# Designing a minibinder against a Bacteroides MarR regulator

The target was a MarR family transcriptional regulator from Bacteroides, or possibly one domain of it.

Target sequence: MKTKLDEYVGYNIFVVASLLKRQIFRILSKQNINITPDQWIVLSYIWENDGQTISELVKNSNKDFANVTRIINKLVKLGYVIKEHSKEDGRSVIVYATKEARILEERLNDCWMKSVNISMKGLSKEEQDYLLLLLDRIKVNSLEFLEKDEINE

Starting binder: GEERFLRVFEYYANRWDEMMEEFEDAFDELTPEEREEMLERMDEMMEEFREAMDEAREEMEEEEEEEEEQ

Structure prediction before any mutation:
């Protein structure tokens, strides 16, 4: 039985993810915003709880320590984050969002909403909820396999 | 066959990841025109990806037809 490429779920999930990522980058660039979506996610955690350690950010984000550290260093360079060493622990690094980052927040939210509205055009709330359910089921199955492969064999 | 189909997918997924990492690392240093140029190259790579996947799919289907005839 022939199967069109358009019917291969894994391939098409990859294609959609790549399109969404390119789309948000174009929107950010047109607004003269110089941070990436990954940098935005980390900055959002900092906004939510200013004064966290990098270790706390790693725990709260879906990123490893090296990735978070690299992102933080870039945000410092761009003027959106300040790093301090903890006076109590000396080894812990505490991060704070700058005033410049706070001013940027509304513009970033507008960019995100624009991107979502473009991509979800013509989809009902019910369709979006069902899509989320299906994606979660795929995620759970994949995580279960990765955990089993790690334990058994 | 199926093995080549998966290898083509893996090749282009890795190539995409590499291009995206390079773009992300440079994003704040690029002009708007440079950003658009890099995004266009990613568009072109995605077209190559589709063509390669279609070719691999056709080969897989041809192999399945030959096995059924034997």

All structures and binding outcomes here are computed predictions, with no affinity measurements behind them.

## Round 1: E40Q, E61K

With E40Q and E61K, the starting design was expected to become a weaker binder, so it remained the working design unaltered. Binder Glu61 had touched target Lys2 and hydrogen-bonded to the Thr3 backbone. Lys61 held no lasting contact, perhaps repelled by this lysine-rich end of the target. Position 40 stayed peripheral, brushing target Arg22 instead of Arg26.

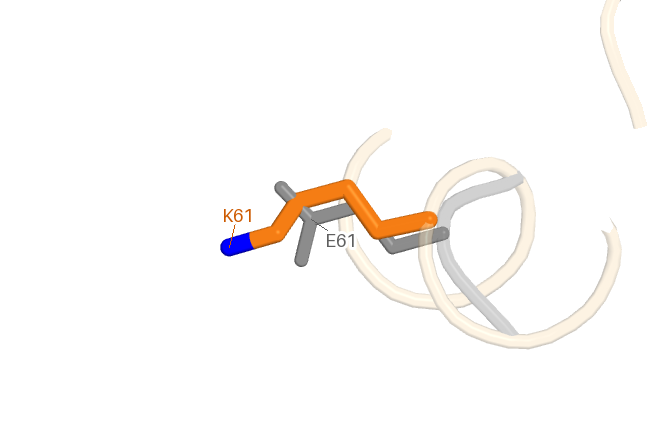
E61K, with the old binder overlaid on the new pose and no target residue near enough to draw; close-ups show old side chains gray, new ones orange and target residues blue. Only one of the repeated predictions is pictured each time, with dashes for its possible hydrogen bonds; the text goes by what most predictions agree on, which may be fewer bonds.

## Round 2: E24N, F49D

E24N and F49D gave what was expected to be a much weaker binder, and were dropped. Binder Glu24, in helix 1, had formed a salt bridge with target Lys21, while Phe49, in helix 2, had rested against target Tyr11 and Phe14. The mutant could not be placed reliably. Losing the charge pair or pushing a carboxylate against aromatic rings could each be responsible.

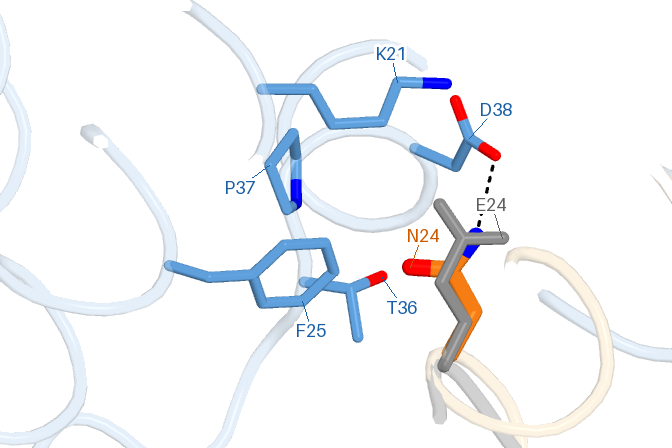
E24N with target Lys21, Phe25, Thr36, Pro37 and Asp38.

## Round 3: D43E, D54E

The design carrying D43E and D54E was expected to be a stronger binder and became the working design. Both mutations lengthened a helix 2 acid by one carbon. Asp43 had formed salt bridges with target Arg22 and Arg26, whereas Glu43 simply lay against Arg22. Position 54 grazed target Leu5 either way. These contacts did not explain the gain, though glutamate's greater preference for helices may have helped.

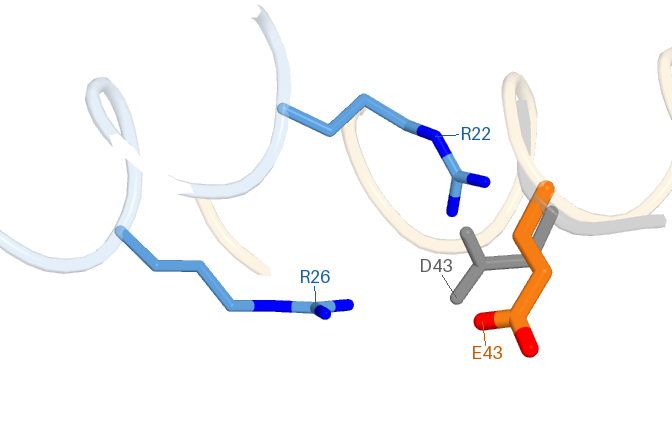
D43E with target Arg22 and Arg26.

## Round 4: M20K, E36L, E40D

M20K, E36L and E40D were expected to make a much weaker binder and were discarded. Binder Met20 had touched target Lys21 and Phe25; Lys20 kept only Lys21, bringing two positive charges together, and the Glu24 salt bridge to that lysine disappeared. Leu36 gave up the salt bridge to target Arg26, although Asp40 formed one. The clash of charges was a plausible but unisolated cause.

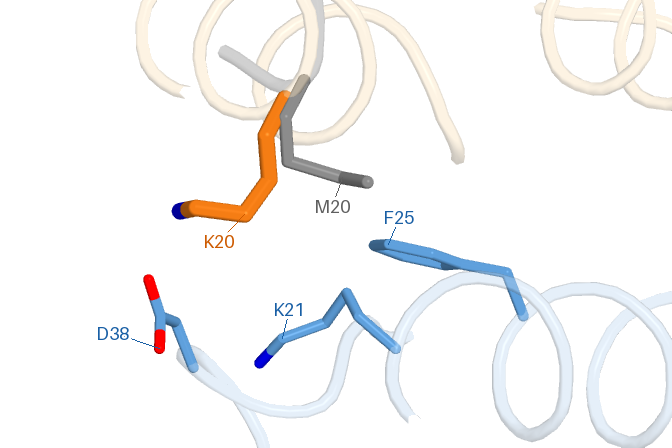
M20K with target Lys21, Phe25 and Asp38.

## Round 5: W16E, M20L, M60R

After W16E, M20L and M60R, expected binding was about the same, and the working design stood. Glu16 kept tryptophan's contacts with target Phe14 and Ser18 and added a hydrogen bond to the serine. Arg60 gained one to target Tyr8. Leu20 lost target Phe25, and binder Glu24 again lost its salt bridge, so those losses alone probably did not explain round 4.

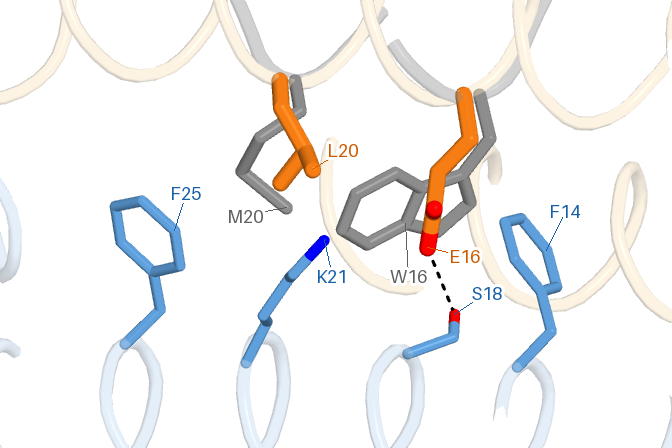
W16E and M20L with target Phe14, Ser18, Lys21 and Phe25.

## Round 6: D28S, E43D, E65A

A weaker binder was expected from D28S, E43D and E65A, and none was kept. Ser28 still touched target Asn34 and Leu78 but lacked aspartate's salt bridge to Lys74. Asp43 paired with target Arg22, yet it undid half of round 3. Ala65 lost only a faint contact with target Lys2. Three helix 1 residues also slipped off target Phe25, leaving several possible causes.

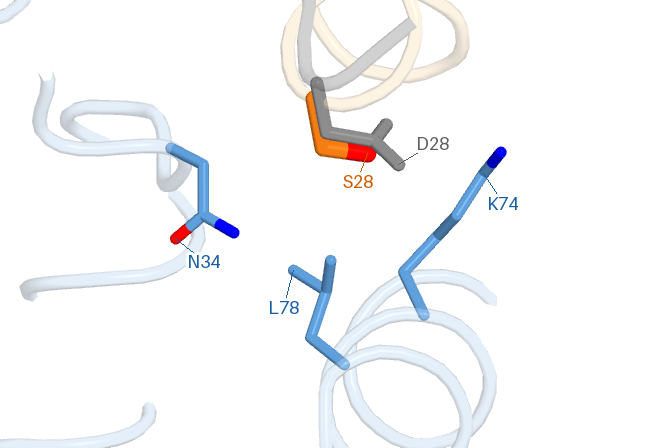
D28S with target Asn34, Lys74 and Leu78.

## Round 7: F27W, R57V

F27W with R57V was expected to be neither a stronger nor a weaker binder, so the pair was set aside. Binder Phe27 had nestled among target Phe25, Ser29 and the Asn34–Thr36 loop. Trp27 also reached Leu28 and hydrogen-bonded to the Ile33 and Ile35 backbone, but binder Met20 and Phe23 lost Phe25, possibly cancelling any benefit. Val57 kept arginine's contacts with target Lys4, Leu5 and Tyr8.

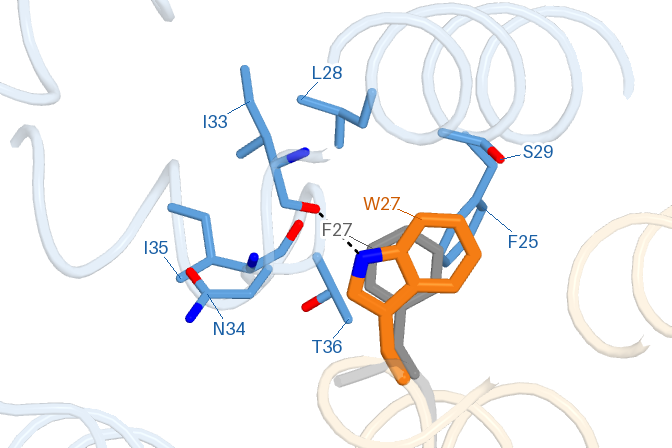
F27W with target Phe25, Leu28, Ser29 and Ile33 to Thr36.

## Round 8: F27L, R50F

The F27L and R50F mutant was expected to be a much weaker binder and went no further. No dependable bound arrangement emerged. Leucine may have been too small for the target site that phenylalanine and tryptophan had filled. However, binder Arg50 had only skimmed target Leu5 and Tyr11, and a greasy ring at that edge could also have done harm.

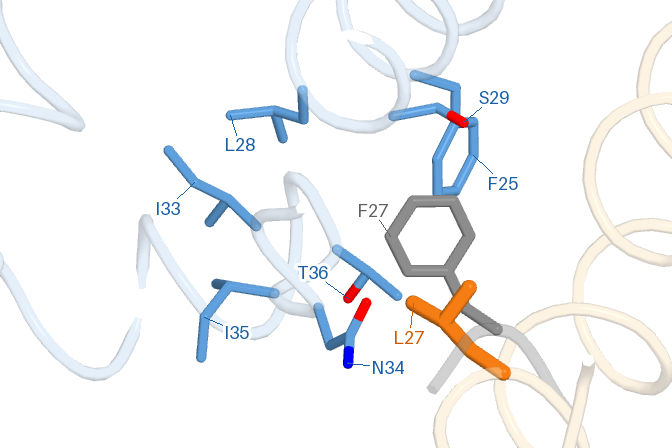
F27L with target Phe25, Leu28, Ser29 and Ile33 to Thr36.

## Round 9: M46L, F49I

M46L and F49I left expected binding essentially unchanged and were not adopted. Leu46 kept target Ser18 but exchanged Phe14 and Val15 for Leu19. Ile49 held target Phe14 and let go of Tyr11. Set beside round 2, this suggested that the helix 2 face needed hydrophobic side chains more than any exact shape.

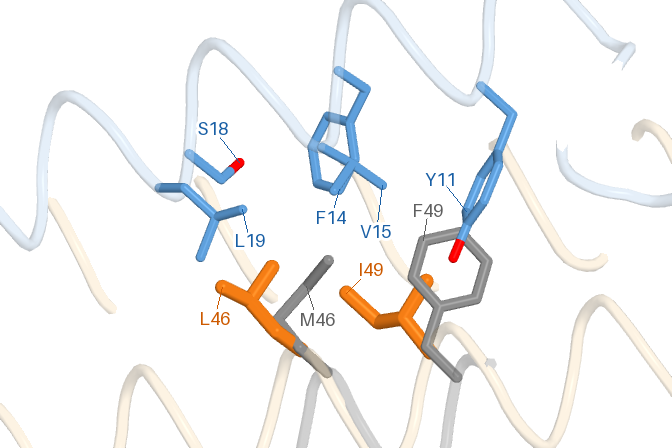
M46L and F49I with target Tyr11, Phe14, Val15, Ser18 and Leu19.

## Round 10: R35F, L39W

Together, R35F and L39W were expected to yield a much weaker binder, and both were rejected. Phe35 traded arginine's hydrogen bond to target Ser29 for contacts with Phe25, Arg26 and Ser29. Trp39 touched target Arg22 and Arg26, as leucine had. Binder residues 27, 43 and 46 each lost a contact, suggesting that the two large rings disturbed how the helices sat.

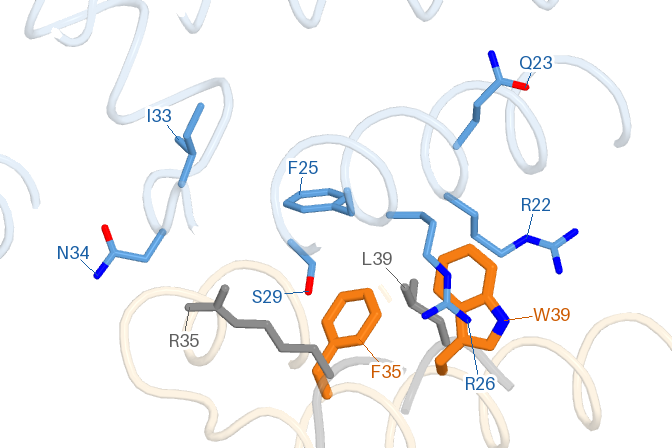
L39W and R35F with target Arg22, Phe25, Arg26, Ser29 and neighboring residues.

## Round 11: W16H, F27Y

W16H and F27Y produced an expected stronger binder, which took over as the working design. His16 preserved the contacts with target Phe14 and Ser18 and hydrogen-bonded to Ser18. Tyr27 kept a ring against target Phe25 and the loop while bonding to the Ser29 and Ile33 backbone. Adding polar groups without giving up rings probably suited these partly polar sites, though neither mutation was tested alone.

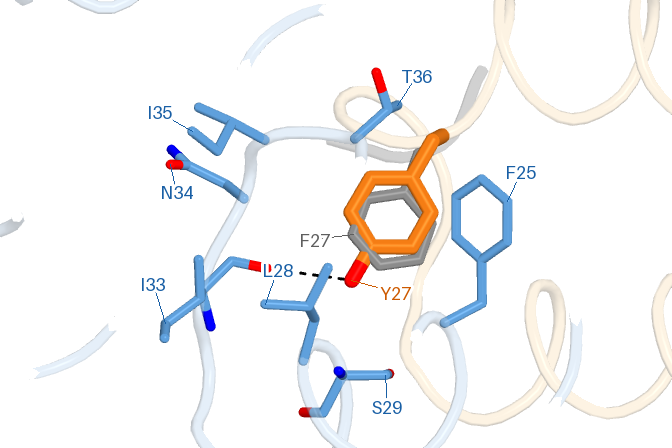
F27Y with target Phe25, Leu28, Ser29 and Ile33 to Thr36.

## Round 12: F9L, E36R

F9L and E36R were expected to make the working design a weaker binder, so it kept its residues. Binder Phe9 had spanned target Tyr11 and Phe14, but Leu9 reached only Tyr11. Arg36 replaced a salt bridge to target Arg26 with a glancing contact between like charges, which was likely unfavorable.

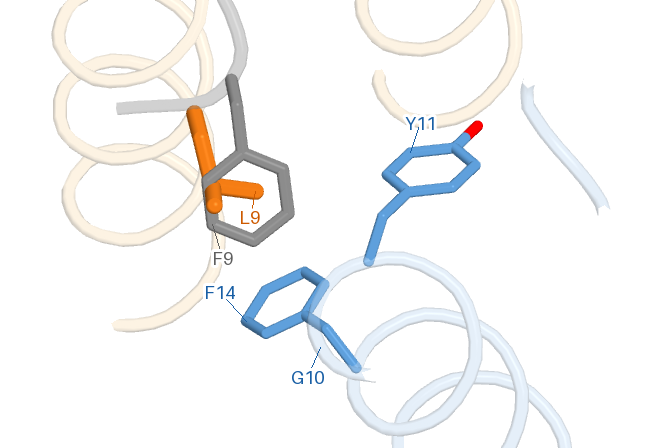
F9L with target Gly10, Tyr11 and Phe14.

## Round 13: A13Q, E66A

No real change in binding was expected from A13Q and E66A, and they were left out. Gln13 leaned on target Phe14 as alanine had, and position 66 made no persistent contact in either form. Binder Phe9 lost Phe14 at no evident cost, hinting that the charge reversal had mattered more in round 12.

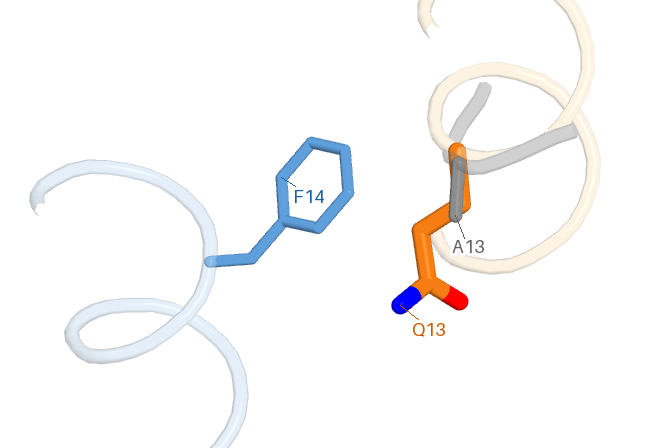
A13Q with target Phe14.

## Round 14: F5A, H16F, Y27F

The combination of F5A, H16F and Y27F was expected to be a much weaker binder and was abandoned. Ala5 lost phenylalanine's hold on target Leu5 and Tyr8, and binder Arg57 also came away from both. Phe16 and Phe27 stayed against the target but could not make the hydrogen bonds gained in round 11. Lost hydrophobic and polar contacts may both have contributed.

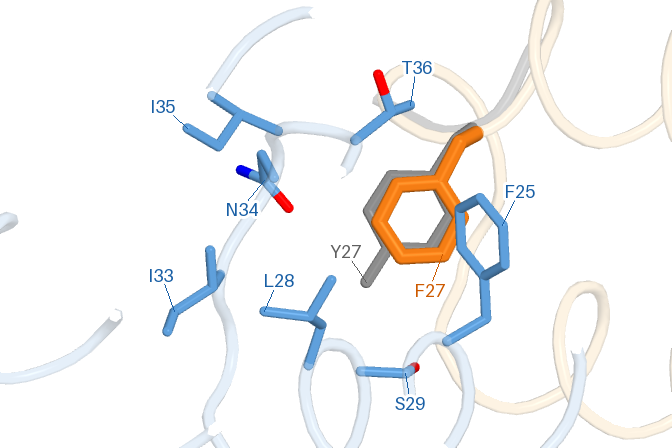
Y27F with target Phe25, Leu28, Ser29 and Ile33 to Thr36.

## Round 15: E40D, E43Q, E54D

With E40D, E43Q and E54D, the design was expected to bind about as well as before, and was not carried forward. Binder Glu36 and Glu43 had both paired with target Arg26 in the working design. Those bridges vanished, but Asp40 made one, suggesting that the acid could come from different turns of helix 2. Gln43 only brushed target Arg22, while Asp54 settled against Leu5.

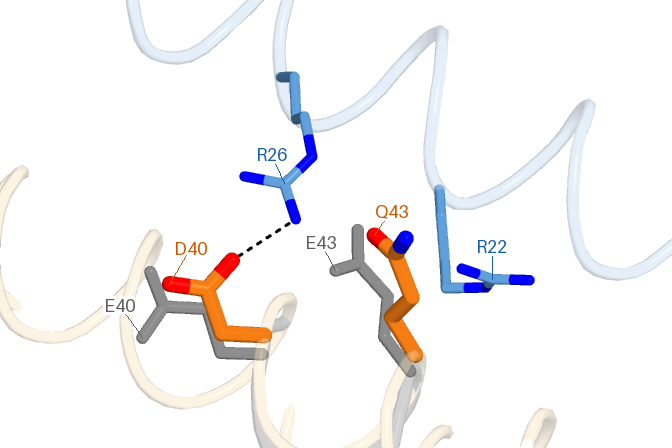
E43Q and E40D with target Arg22 and Arg26.

## Round 16: L39Y, M60F

A much weaker binder was expected from L39Y and M60F, so the working design stayed. Tyr39 hydrogen-bonded to the target Phe25 backbone but lost leucine's contact with Arg22. Binder Arg35 lost target Ser29 and, as in round 10, Met46 lost Phe14, again suggesting that a ring at 39 was too bulky. Phe60 gave up methionine's slight contact with target Tyr8.

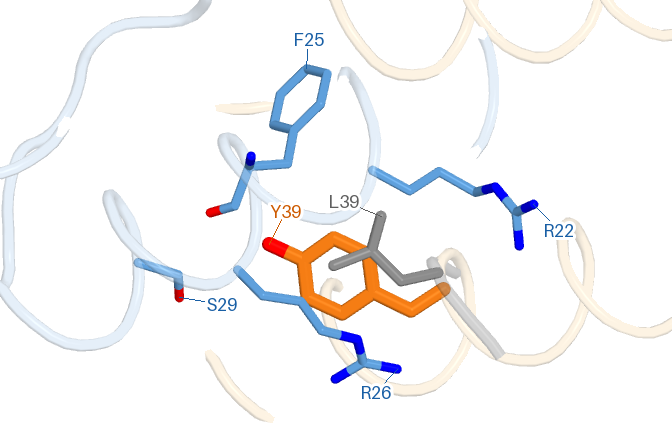
L39Y with target Arg22, Phe25, Arg26 and Ser29.

## Round 17: A13Q, F23L, R57V

The mutant with A13Q, F23L and R57V was expected to be a stronger binder and became the working design. Gln13 and Leu23 kept their predecessors' contacts with target Phe14 and Phe25, while Val57 retained Tyr8 but lost Lys4 and Leu5. Binder Glu24 gained hydrogen bonds to target Thr36 and the Asp38 backbone. A small shift in seating may have helped, but no single mutation could be credited.

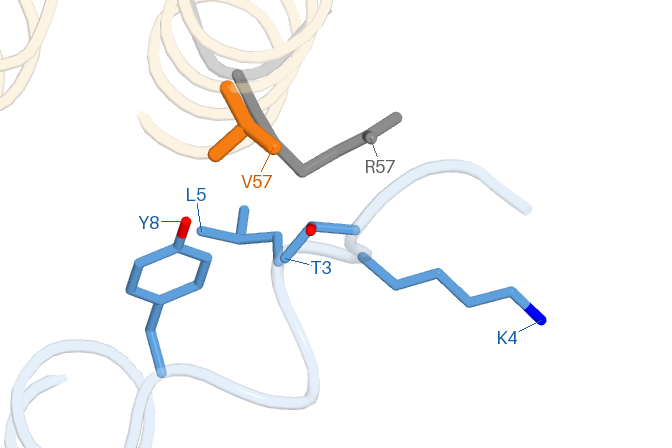
R57V with target Thr3, Lys4, Leu5 and Tyr8.

## Round 18: L39I, M42I, E61L

L39I, M42I and E61L made little difference to expected binding and were not retained. Ile39 kept target Arg22 and Arg26 but lost Phe25, and Ile42 touched Arg22 as methionine had. Leu61 rested on target Lys4, which glutamate had by now only grazed. Position 39 seemed to accept another compact aliphatic side chain.

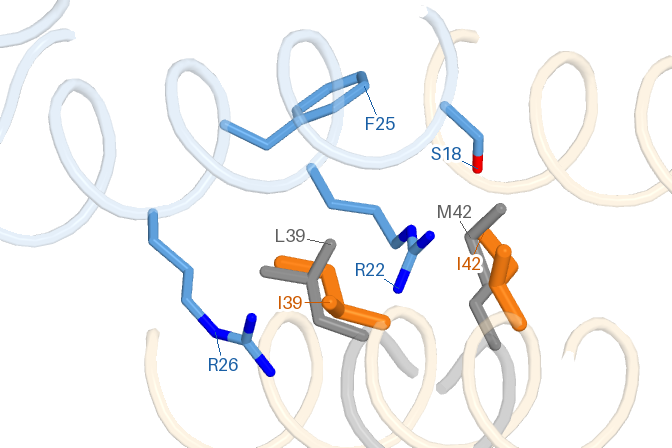
L39I and M42I with target Ser18, Arg22, Phe25 and Arg26.

## The final design

The best design came from round 17 and carried A13Q, W16H, F23L, F27Y, D43E, D54E and R57V. It was expected to be a much stronger binder than the start, with a confidently modelled interface.

Final binder: GEERFLRVFEYYQNRHDEMMEELEDAYDELTPEEREEMLERMEEMMEEFREAMEEAVEEMEEEEEEEEEQ

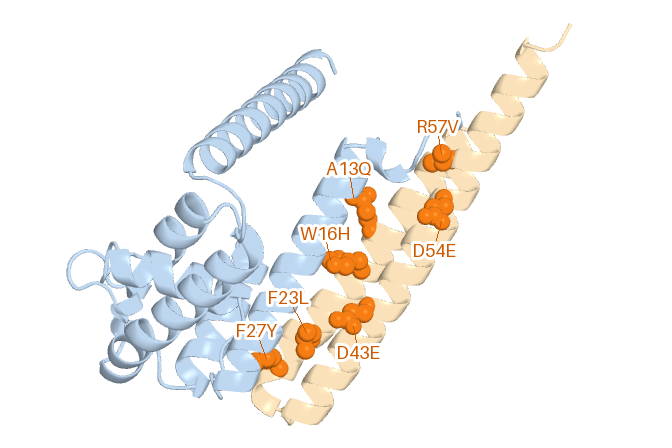
The final complex, with the target pale blue, the binder pale orange and side chains that differ from the start as orange spheres.

## What the target wants from a binder

The predictions favored a hydrophobic face along both helices. Binder Phe5, Phe9, Met46, Phe49 and Met53 covered target Leu5, Tyr8, Tyr11, Phe14 and Val15, while Met20, Leu23 and Leu39 surrounded target Phe25. Similar hydrophobic replacements were often tolerated.

They also favored rings able to hydrogen-bond at two binder positions: histidine at 16 for target Ser18, and tyrosine at 27 for the Ser29 and Ile33 backbone. Acids suited the target's basic residues, with binder Glu24 facing Lys21, Asp25 facing Arg70, Asp28 facing Lys74, and Glu36 and Glu43 facing Arg26.

Because mutations came in groups, the warnings are inferences. The predictions argued against positive charges at binder positions 20, 36 and 61, large rings at 35 and 39, and an acid at 49. They also discouraged shrinking the rings at 5 and 27 or removing the acids at 24 and 28.